Scientist: A proline in one of the target's loops has several binder side chains gathered around it. The target is 2-C-methyl-D-erythritol 2,4-cyclodiphosphate synthase from Chlorobaculum parvum, and the binder is a helical minibinder of 63 residues.

The target sequence is: MRIGIGIDVHQFSEDRKLIVGGVEVPSPVGLLGHSDADVLLHAISDALLGAAALGDIGKHFPDTSPDYKDADSMELLKHVGKLLEQEGYKPVNIDTMLLLEKPKIAPYIEQMRRNIASCLDMDMNDVSVKATTNEKLGYVGRQEGACAHAVCLIEKK

The starting binder is: DLRAEADRLFRQYRRARGNMSRKDALRLRAQVMEAMYEVADAGDAALFRELFPLLRMVRKHIR

Backbone model:
């Protein structure tokens, strides 16, 4: 069994769609980034890469590469799953926490879990997504951005 | 209610759009965004879509 952690942060931006866990969440603002800026999927990708000691998402999908401009973060996660398989690993479980003040995420959590589980060939019961505010503190509390934390276990196939 | 607030914001924009200061536009944008969050939380997709063009129109007065 190997453990991994990932943390990702994206700034809120007007005229961007809010894509989280592969779900478009209704919001007047979205997240800024080189890809679709799916902060949850990026944190999960970093956790999985870290558990396999393969570095982070920036190593594998550099922002300077035109190959990944406006990339779908679910496709990036799928590539990470393939990298794990190539190293002889499979995911065991994933737990996550989203930090943002608005909008409410709860109505979309089940679909996020389905998307992640389907992408990584996991049981939905092995993928947990949680959300909380930052109690109006810090950059999250000021609604400047959103943060995602992900932790995973992987094992040899 | 959420429909009444949205209608008020549209009327406020229509009355002011010919002579809206940057300060007034910033204030109206904040009100429209708050309404959009409340509408989204209520699950009213139609009203949410109605408010998005209003947000864009107000933003043009800020730039």
């Amino acid at each position: 069994m190997r453990i991994g952690i990932g943390i990702d942060v994206h700034q809120f931006s007007e005229d961007r769609k809010l894509i989280v866990g592969g779900v478009e969440v209704p919001s007047p603002v979205g997240l800024l980034g080189h890809s679709d800026a799916d902060v949850l999927l990026h944190a999960i990708s970093d956790a999985l890469l870290g558990a396999a000691a393969l570095g982070d998402i920036g190593k594998h999908f550099p922002d300077t590469s035109p190959d990944y401009k406006d990339a779908d973060s679910m496709e990036l996660l799928k590539h990470v799953g393939k990298l794990l398989e190539q190293e002889g690993y499979k995911p065991v479980n994933i737990d996550t926490m989203l930090l943002l003040e608005k909008p409410k995420i709860a109505p979309y959590i089940e679909q996020m879990r389905r998307n992640i589980a389907s992408c990584l060939d996991m049981d939905m019961n092995d993928v947990s997504v949680k959300a909380t505010t930052n109690e109006k503190l810090g950059y999250v509390g000021r609604q400047e951005g959103a943060c995602a934390h992900a932790v995973c276990l992987i094992e040899k196939k | 209610d959420l429909r009444a607030e949205a209608d008020r914001l549209f009327r406020q924009y229509r009355r002011a759009r010919g002579n809206m200061s940057r300060k007034d536009a910033l204030r109206l944008r904040a009100q429209v965004m708050e309404a959009m969050y409340e509408v989204a939380d209520a699950g009213d997709a139609a009203l949410f879509r109605e408010l998005f063009p209003l947000l864009r129109m107000v933003r043009k007065h800020i730039r």

How do they meet?

Colleague: Every structure and outcome here is computed, not measured. That proline is target Pro28, surrounded by binder Met33, Met36 and Tyr37 from helix 2, and Phe52 and Leu55 from helix 3. Nearby, binder Arg29 and Arg59 form salt bridges with target Glu14, and binder Glu34 pairs with target Lys102. Each round is compared with the parent sequence, the best binder so far.

Scientist: Evaluate alanine 40 to glycine with phenylalanine 48 to leucine: better binder, worse, or equivalent?

Colleague: Equivalent in the prediction, so neither is kept. In helix 2, Ala40 grazes target Pro26, and glycine grazes Tyr108 too. In helix 3, Phe48 rests against target Pro26 and Ser27, while leucine keeps only Pro26. Binder Leu55 also loses target Pro28.

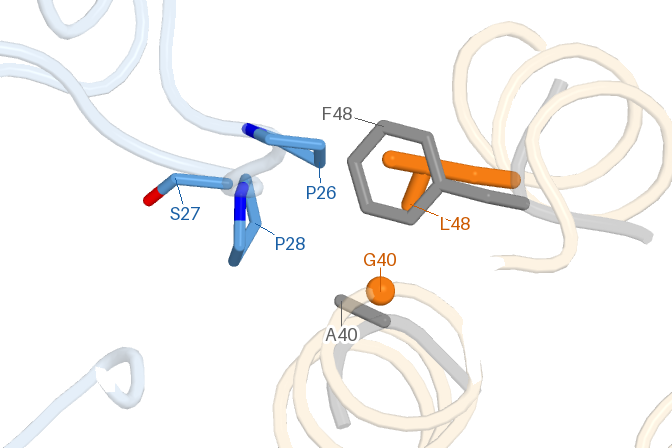
Phenylalanine 48 to leucine and alanine 40 to glycine, with old side chains gray, new ones orange, and target Pro26, Ser27 and Pro28 blue. Dashes in these pictures mark polar contacts in a single prediction; some don't hold up in repeat predictions, and the text doesn't count them.

Scientist: How does phenylalanine 48 to leucine alone rank against the parent sequence?

Colleague: Far below it, with no reliable binding pose predicted. Leucine may cover target Pro26 and Ser27 less well than the broad ring. Gly40 apparently offsets this in the previous round, though the contacts hardly explain how.

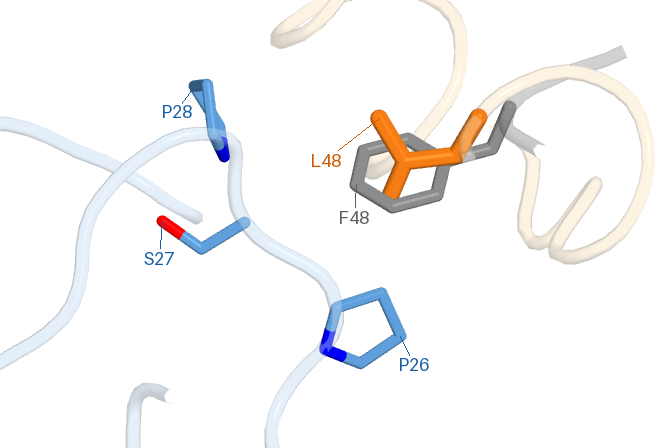
Phenylalanine 48 to leucine, beside target Pro26, Ser27 and Pro28.

Scientist: Rate tyrosine 37 to glutamate, leucine 55 to phenylalanine and arginine 59 to tyrosine: helps, hurts, or neutral?

Colleague: The set hurts predicted binding badly, leaving no dependable pose. In the parent sequence, Tyr37 lies against target Pro28, Lys102 and Pro103, and Arg59 pairs with target Glu14 and Asp15. Losing either the ring or the positive charge could matter.

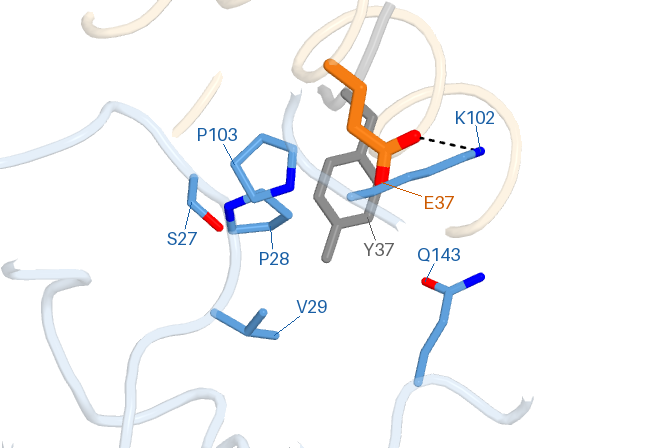
Tyrosine 37 to glutamate, near target Pro28, Lys102 and Pro103.

Scientist: Does tyrosine 37 to isoleucine with leucine 55 to phenylalanine bind more tightly?

Colleague: No, predicted binding is far weaker, and the binder's placement is uncertain. Both original side chains touch target Pro28, so either change of shape could spoil the fit.

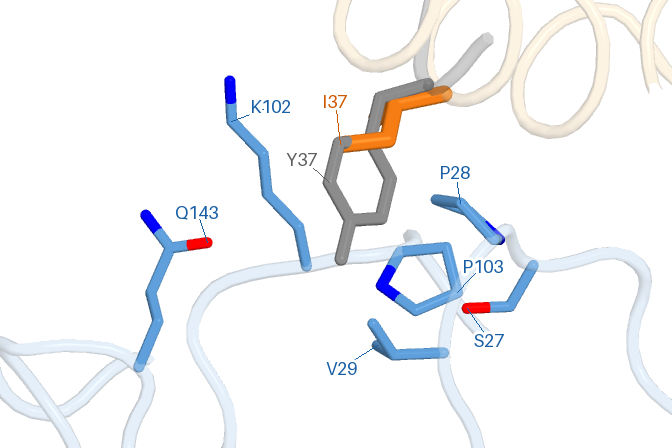
Tyrosine 37 to isoleucine, near target Pro28, Lys102 and Pro103.

Scientist: Is tyrosine 37 to isoleucine by itself better, worse, or equivalent?

Colleague: A far worse binder by prediction, again without a settled pose, so the damage does not require Phe55. Isoleucine is hydrophobic but short and branched, and probably cannot span target Pro28 and Pro103 as a flat ring does.

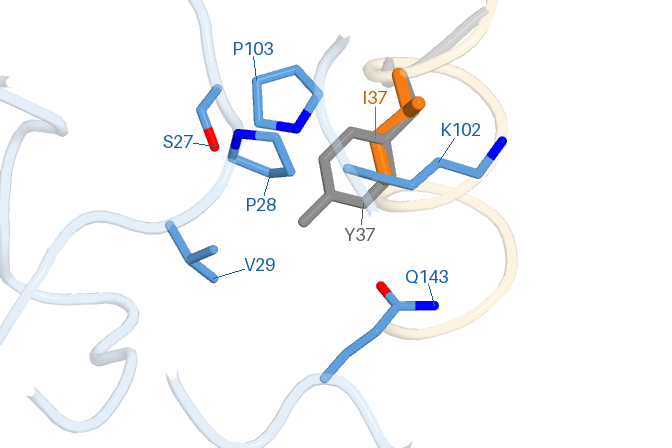
Tyrosine 37 to isoleucine, with target Pro28, Lys102 and Pro103 drawn.

Scientist: Where do phenylalanine 48 to asparagine, leucine 55 to phenylalanine and arginine 59 to asparagine rank together?

Colleague: Far below the parent sequence, with no trustworthy complex predicted. Small, neutral asparagines replace the ring against target Pro26 and the charge facing Glu14 and Asp15, while Phe55 adds bulk near target Pro28. The blame cannot be divided.

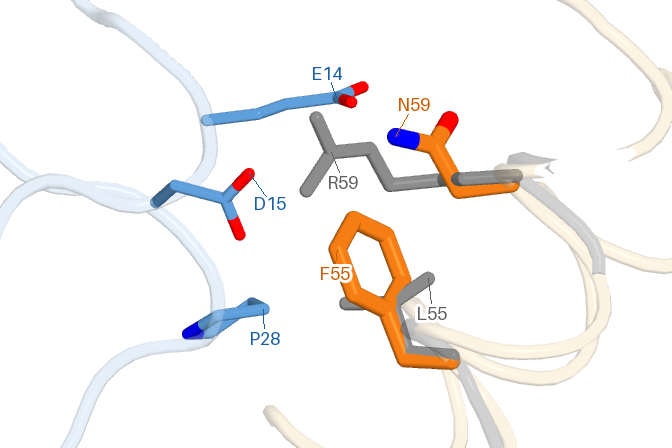
Arginine 59 to asparagine and leucine 55 to phenylalanine, overlaid on the earlier design's pose near target Glu14, Asp15 and Pro28.

Scientist: Do arginine 17 to lysine, valine 39 to alanine and phenylalanine 52 to arginine help, hurt, or neither?

Colleague: They help predicted binding, and all three enter the parent sequence. Position 52 trades packing against target Pro28 for a hydrogen bond to the Ser27 backbone. Arginine suits a loop's exposed carbonyls, and binder positions 17 and 39 make no lasting contact, so Arg52 is the likeliest contributor, though it is not isolated.

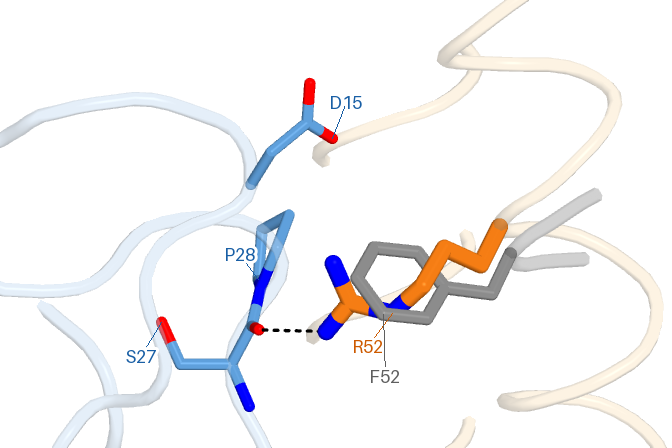
Phenylalanine 52 to arginine, beside target Asp15, Ser27 and Pro28.

Scientist: Does arginine 52 to methionine tighten binding?

Colleague: No, modelled binding is essentially unchanged, and arginine stays. Methionine loses the hydrogen bond and only brushes target Ser27 and Pro28. Binder Arg59 exchanges its salt bridge with target Asp15 for a hydrogen bond to the Glu14 backbone. The bond from position 52 thus seems dispensable here.

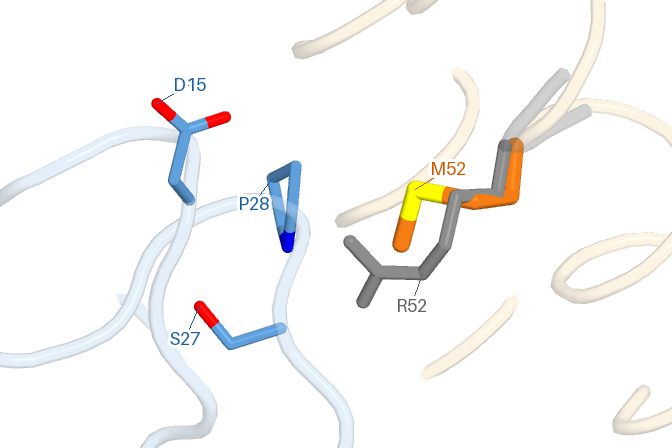
Arginine 52 to methionine, beside target Asp15, Ser27 and Pro28.

Scientist: Evaluate arginine 29 to lysine with tyrosine 37 to alanine.

Colleague: A far worse binder in the prediction, with no clear pose. Lysine keeps the charge that Arg29 offers target Glu14, whereas alanine removes the ring between the target's prolines. The earlier isoleucine result makes position 37 the stronger suspect.

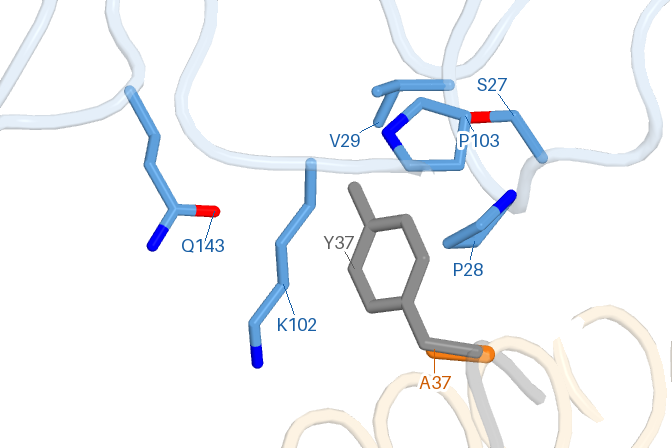
Tyrosine 37 to alanine, near target Pro28, Lys102 and Pro103.

Scientist: How would you rank methionine 33 to tyrosine, alanine 46 to proline and arginine 49 to alanine?

Colleague: Level with the parent sequence by prediction, so none is kept. Tyr33 retains methionine's contact with target Pro28, adds packing against Glu14 and Val29, and hydrogen bonds to Glu14. Binder positions 46 and 49 have no stable target contact. A busier interface need not rank higher.

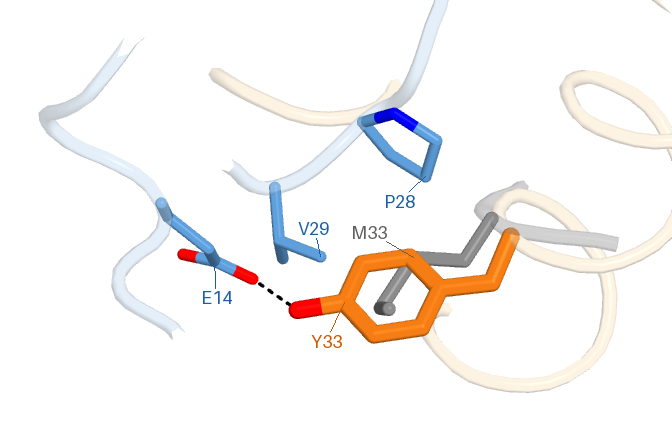
Methionine 33 to tyrosine, beside target Glu14, Pro28 and Val29.

Scientist: Rate methionine 33 to arginine with phenylalanine 48 to leucine.

Colleague: The pair helps predicted binding, and both carry forward. Position 33 leaves target Pro28 for a salt bridge with Glu14, while Leu48 keeps target Pro26 but loses Ser27. Binder Arg52 gains a hydrogen bond to the target's Pro28 backbone, and binder Leu55 now meets target Glu14. Since Leu48 alone is harmful in the starting design, the new charge pairing plausibly drives the gain, although the parent sequence also differs now.

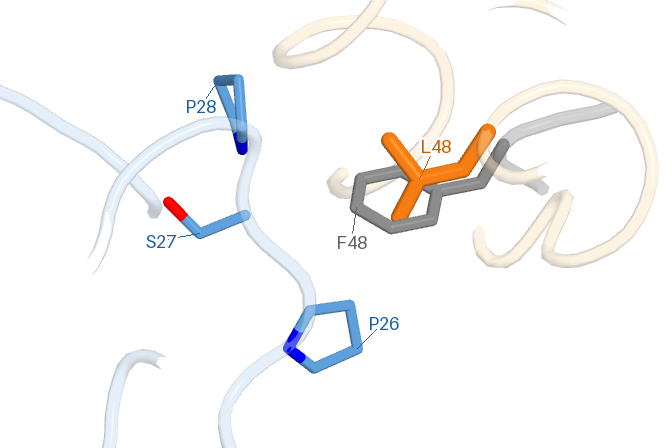
Phenylalanine 48 to leucine, with target Pro26, Ser27 and Pro28 drawn.

Scientist: Does alanine 46 to proline give tighter binding?

Colleague: No, computed binding is about the same, and alanine stays. Neither residue holds a target contact from this spot in helix 3.

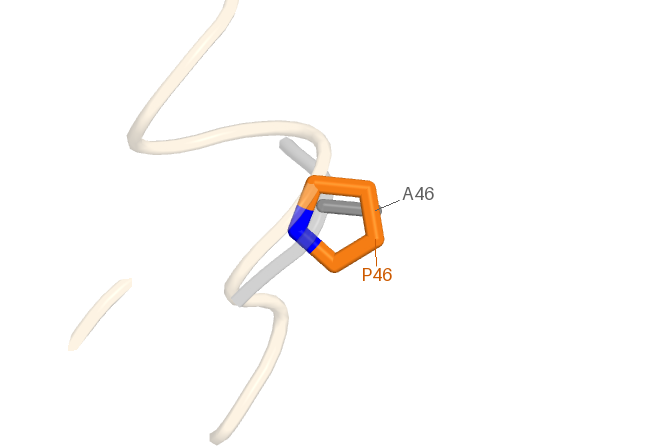
Alanine 46 to proline, with no target residue close enough to draw.

Scientist: Is leucine 26 to lysine with alanine 40 to glycine better, worse, or equivalent?

Colleague: A better binder by prediction, and both join the parent sequence. Ala40 sits against target Pro26, whereas glycine only skims Pro26 and Tyr108. Binder position 26, also in helix 2, has no persistent contact either way. Removing a methyl might ease the fit, or lysine might suit the surface, but the contacts don't settle it.

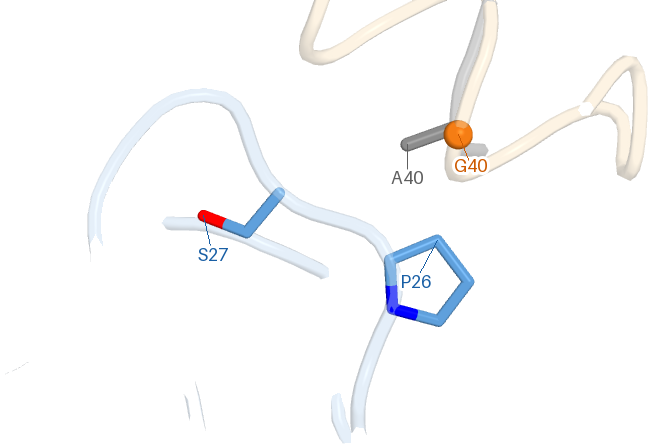
Alanine 40 to glycine, beside target Pro26 and Ser27.

Scientist: Where does lysine 60 to proline rank?

Colleague: Level with the parent sequence in the prediction, so it is not kept. Neither residue engages the target, though the neighbouring binder Arg59 loses its packing against target Glu14.

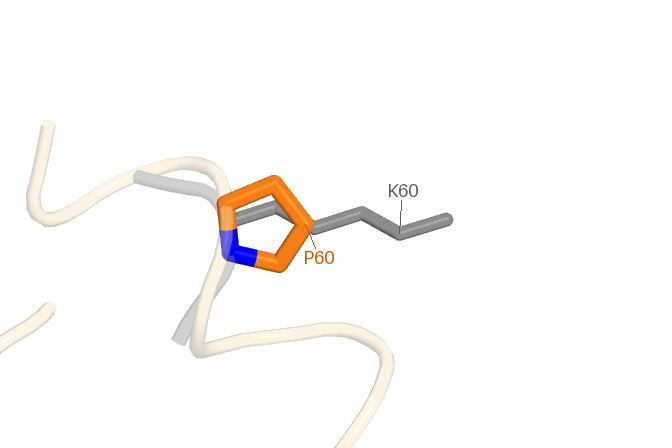
Lysine 60 to proline, with no target residue near enough to show.

Scientist: Does tyrosine 37 to isoleucine with arginine 52 to leucine help, hurt, or neither?

Colleague: It hurts greatly, with no credible pose predicted. The binder gives up both its ring against target Pro28, Lys102 and Pro103 and its hydrogen bonds to the Ser27 and Pro28 backbone. Judging from its earlier result, Ile37 could be enough.

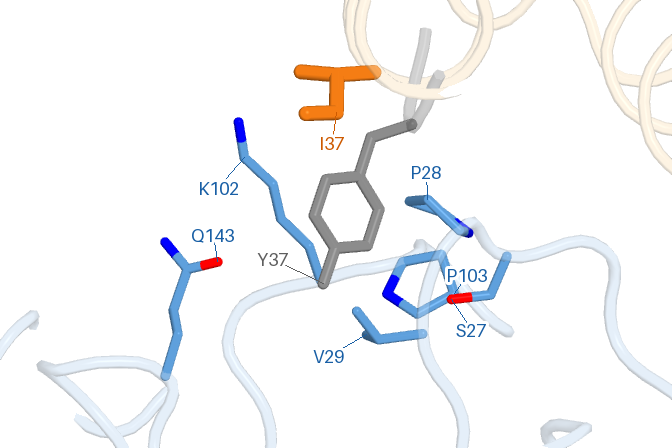
Tyrosine 37 to isoleucine, beside target Pro28, Lys102 and Pro103.

Scientist: Is binding tighter with alanine 16 to glycine and methionine 57 to leucine?

Colleague: No, it is expected to be essentially unchanged, and the parent sequence stands. These positions, in helices 1 and 3, lack steady target contacts before and after.

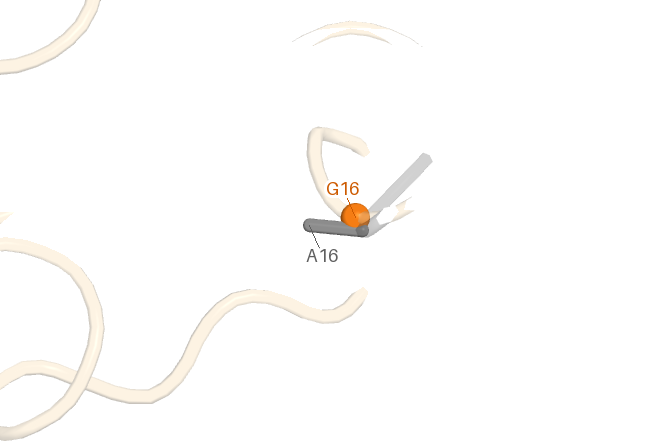
Alanine 16 to glycine, with no target residue within drawing range.

Scientist: Evaluate arginine 49 to glutamate.

Colleague: A better binder, as predicted, so Glu49 is kept. Neither side chain in this helix 3 position holds on to the target, so contacts don't explain it. Reversing a charge might reduce repulsion within this arginine-rich binder, but that is conjecture.

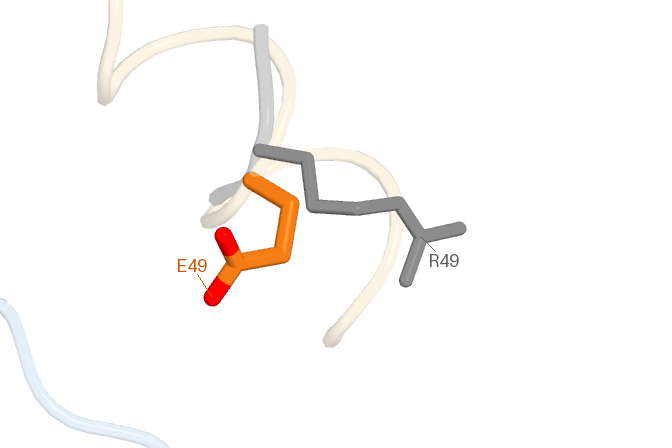
Arginine 49 to glutamate, with no target residue close enough to appear.

Scientist: How does arginine 52 to alanine with arginine 63 to methionine rank?

Colleague: Below the parent sequence in predicted binding. Alanine loses arginine's hydrogen bonds to the backbone of target Ser27 and Pro28, while position 63, at the binder's end, has no regular contact either way. That points toward position 52 without isolating it. Given methionine's earlier result, reach may matter as well as hydrogen bonding.

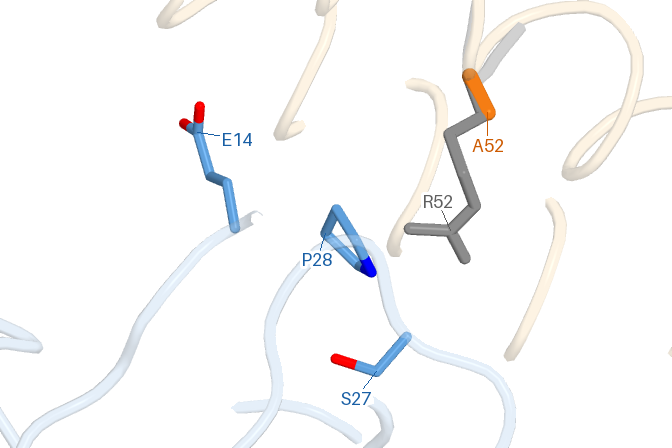
Arginine 52 to alanine, near target Glu14, Ser27 and Pro28.

Scientist: Rate tyrosine 37 to glutamine.

Colleague: It hurts predicted binding severely. Glutamine still touches target Pro28 and Lys102 but misses Pro103. The salt bridge to target Lys102 passes from binder Glu34 to Asp41, and binder Arg52 loses its bond to the target's Pro28 backbone. The ring seems to keep both target loops aligned with the binder.

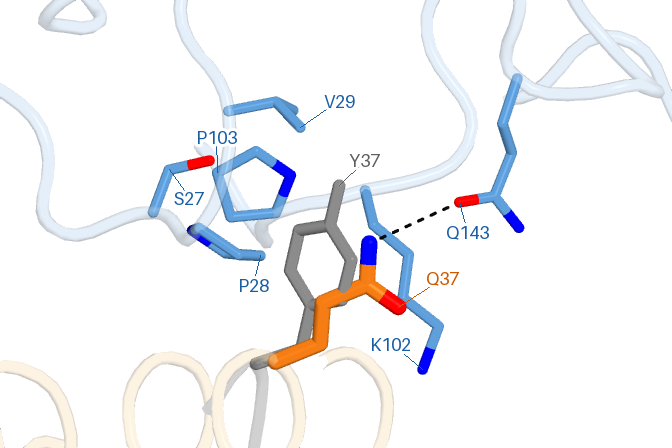
Tyrosine 37 to glutamine, near target Pro28, Lys102 and Pro103.

Scientist: Which design is best overall?

Colleague: The parent sequence carrying Lys17, Lys26, Arg33, Ala39, Gly40, Leu48, Glu49 and Arg52. It is predicted to bind far better than the start, with a confidently modelled interface.

Its sequence is: DLRAEADRLFRQYRRAKGNMSRKDAKRLRAQVREAMYEAGDAGDAALLEELRPLLRMVRKHIR

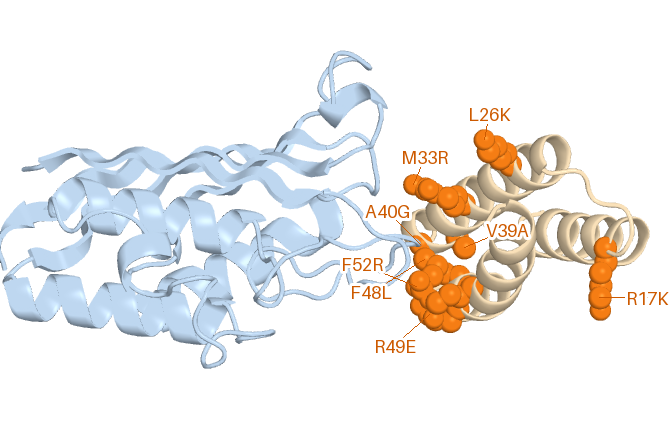
The whole final complex, with the target pale blue, the binder pale orange, and side chains that differ from the start as orange spheres.

Scientist: What does this target want from a binder?

Colleague: Above all, the predictions favor tyrosine at binder position 37, spanning target Pro28, Lys102 and Pro103, with binder Met36 also against Pro28. Around that core they favor complementary polar groups. Binder arginines 29, 33 and 59 pair with target Glu14, the last also with Asp15. Binder Glu34 pairs with target Lys102, and binder Asp41 hydrogen bonds to the target's Lys104 backbone.

In helix 3, they favor a long side chain at 52, such as arginine reaching the backbone of target Ser27 and Pro28, and hydrophobic ones at 48, against target Pro26 and Ser27, and at 55, against target Glu14. Binder Glu49 is favored without any steady contact.

They argue against replacing Tyr37, since every variant without it fares far worse, and more tentatively against shortening residue 52 or removing the charge at 59. Leucine at 48 depends on its company, so avoid making that mutation alone in the starting design.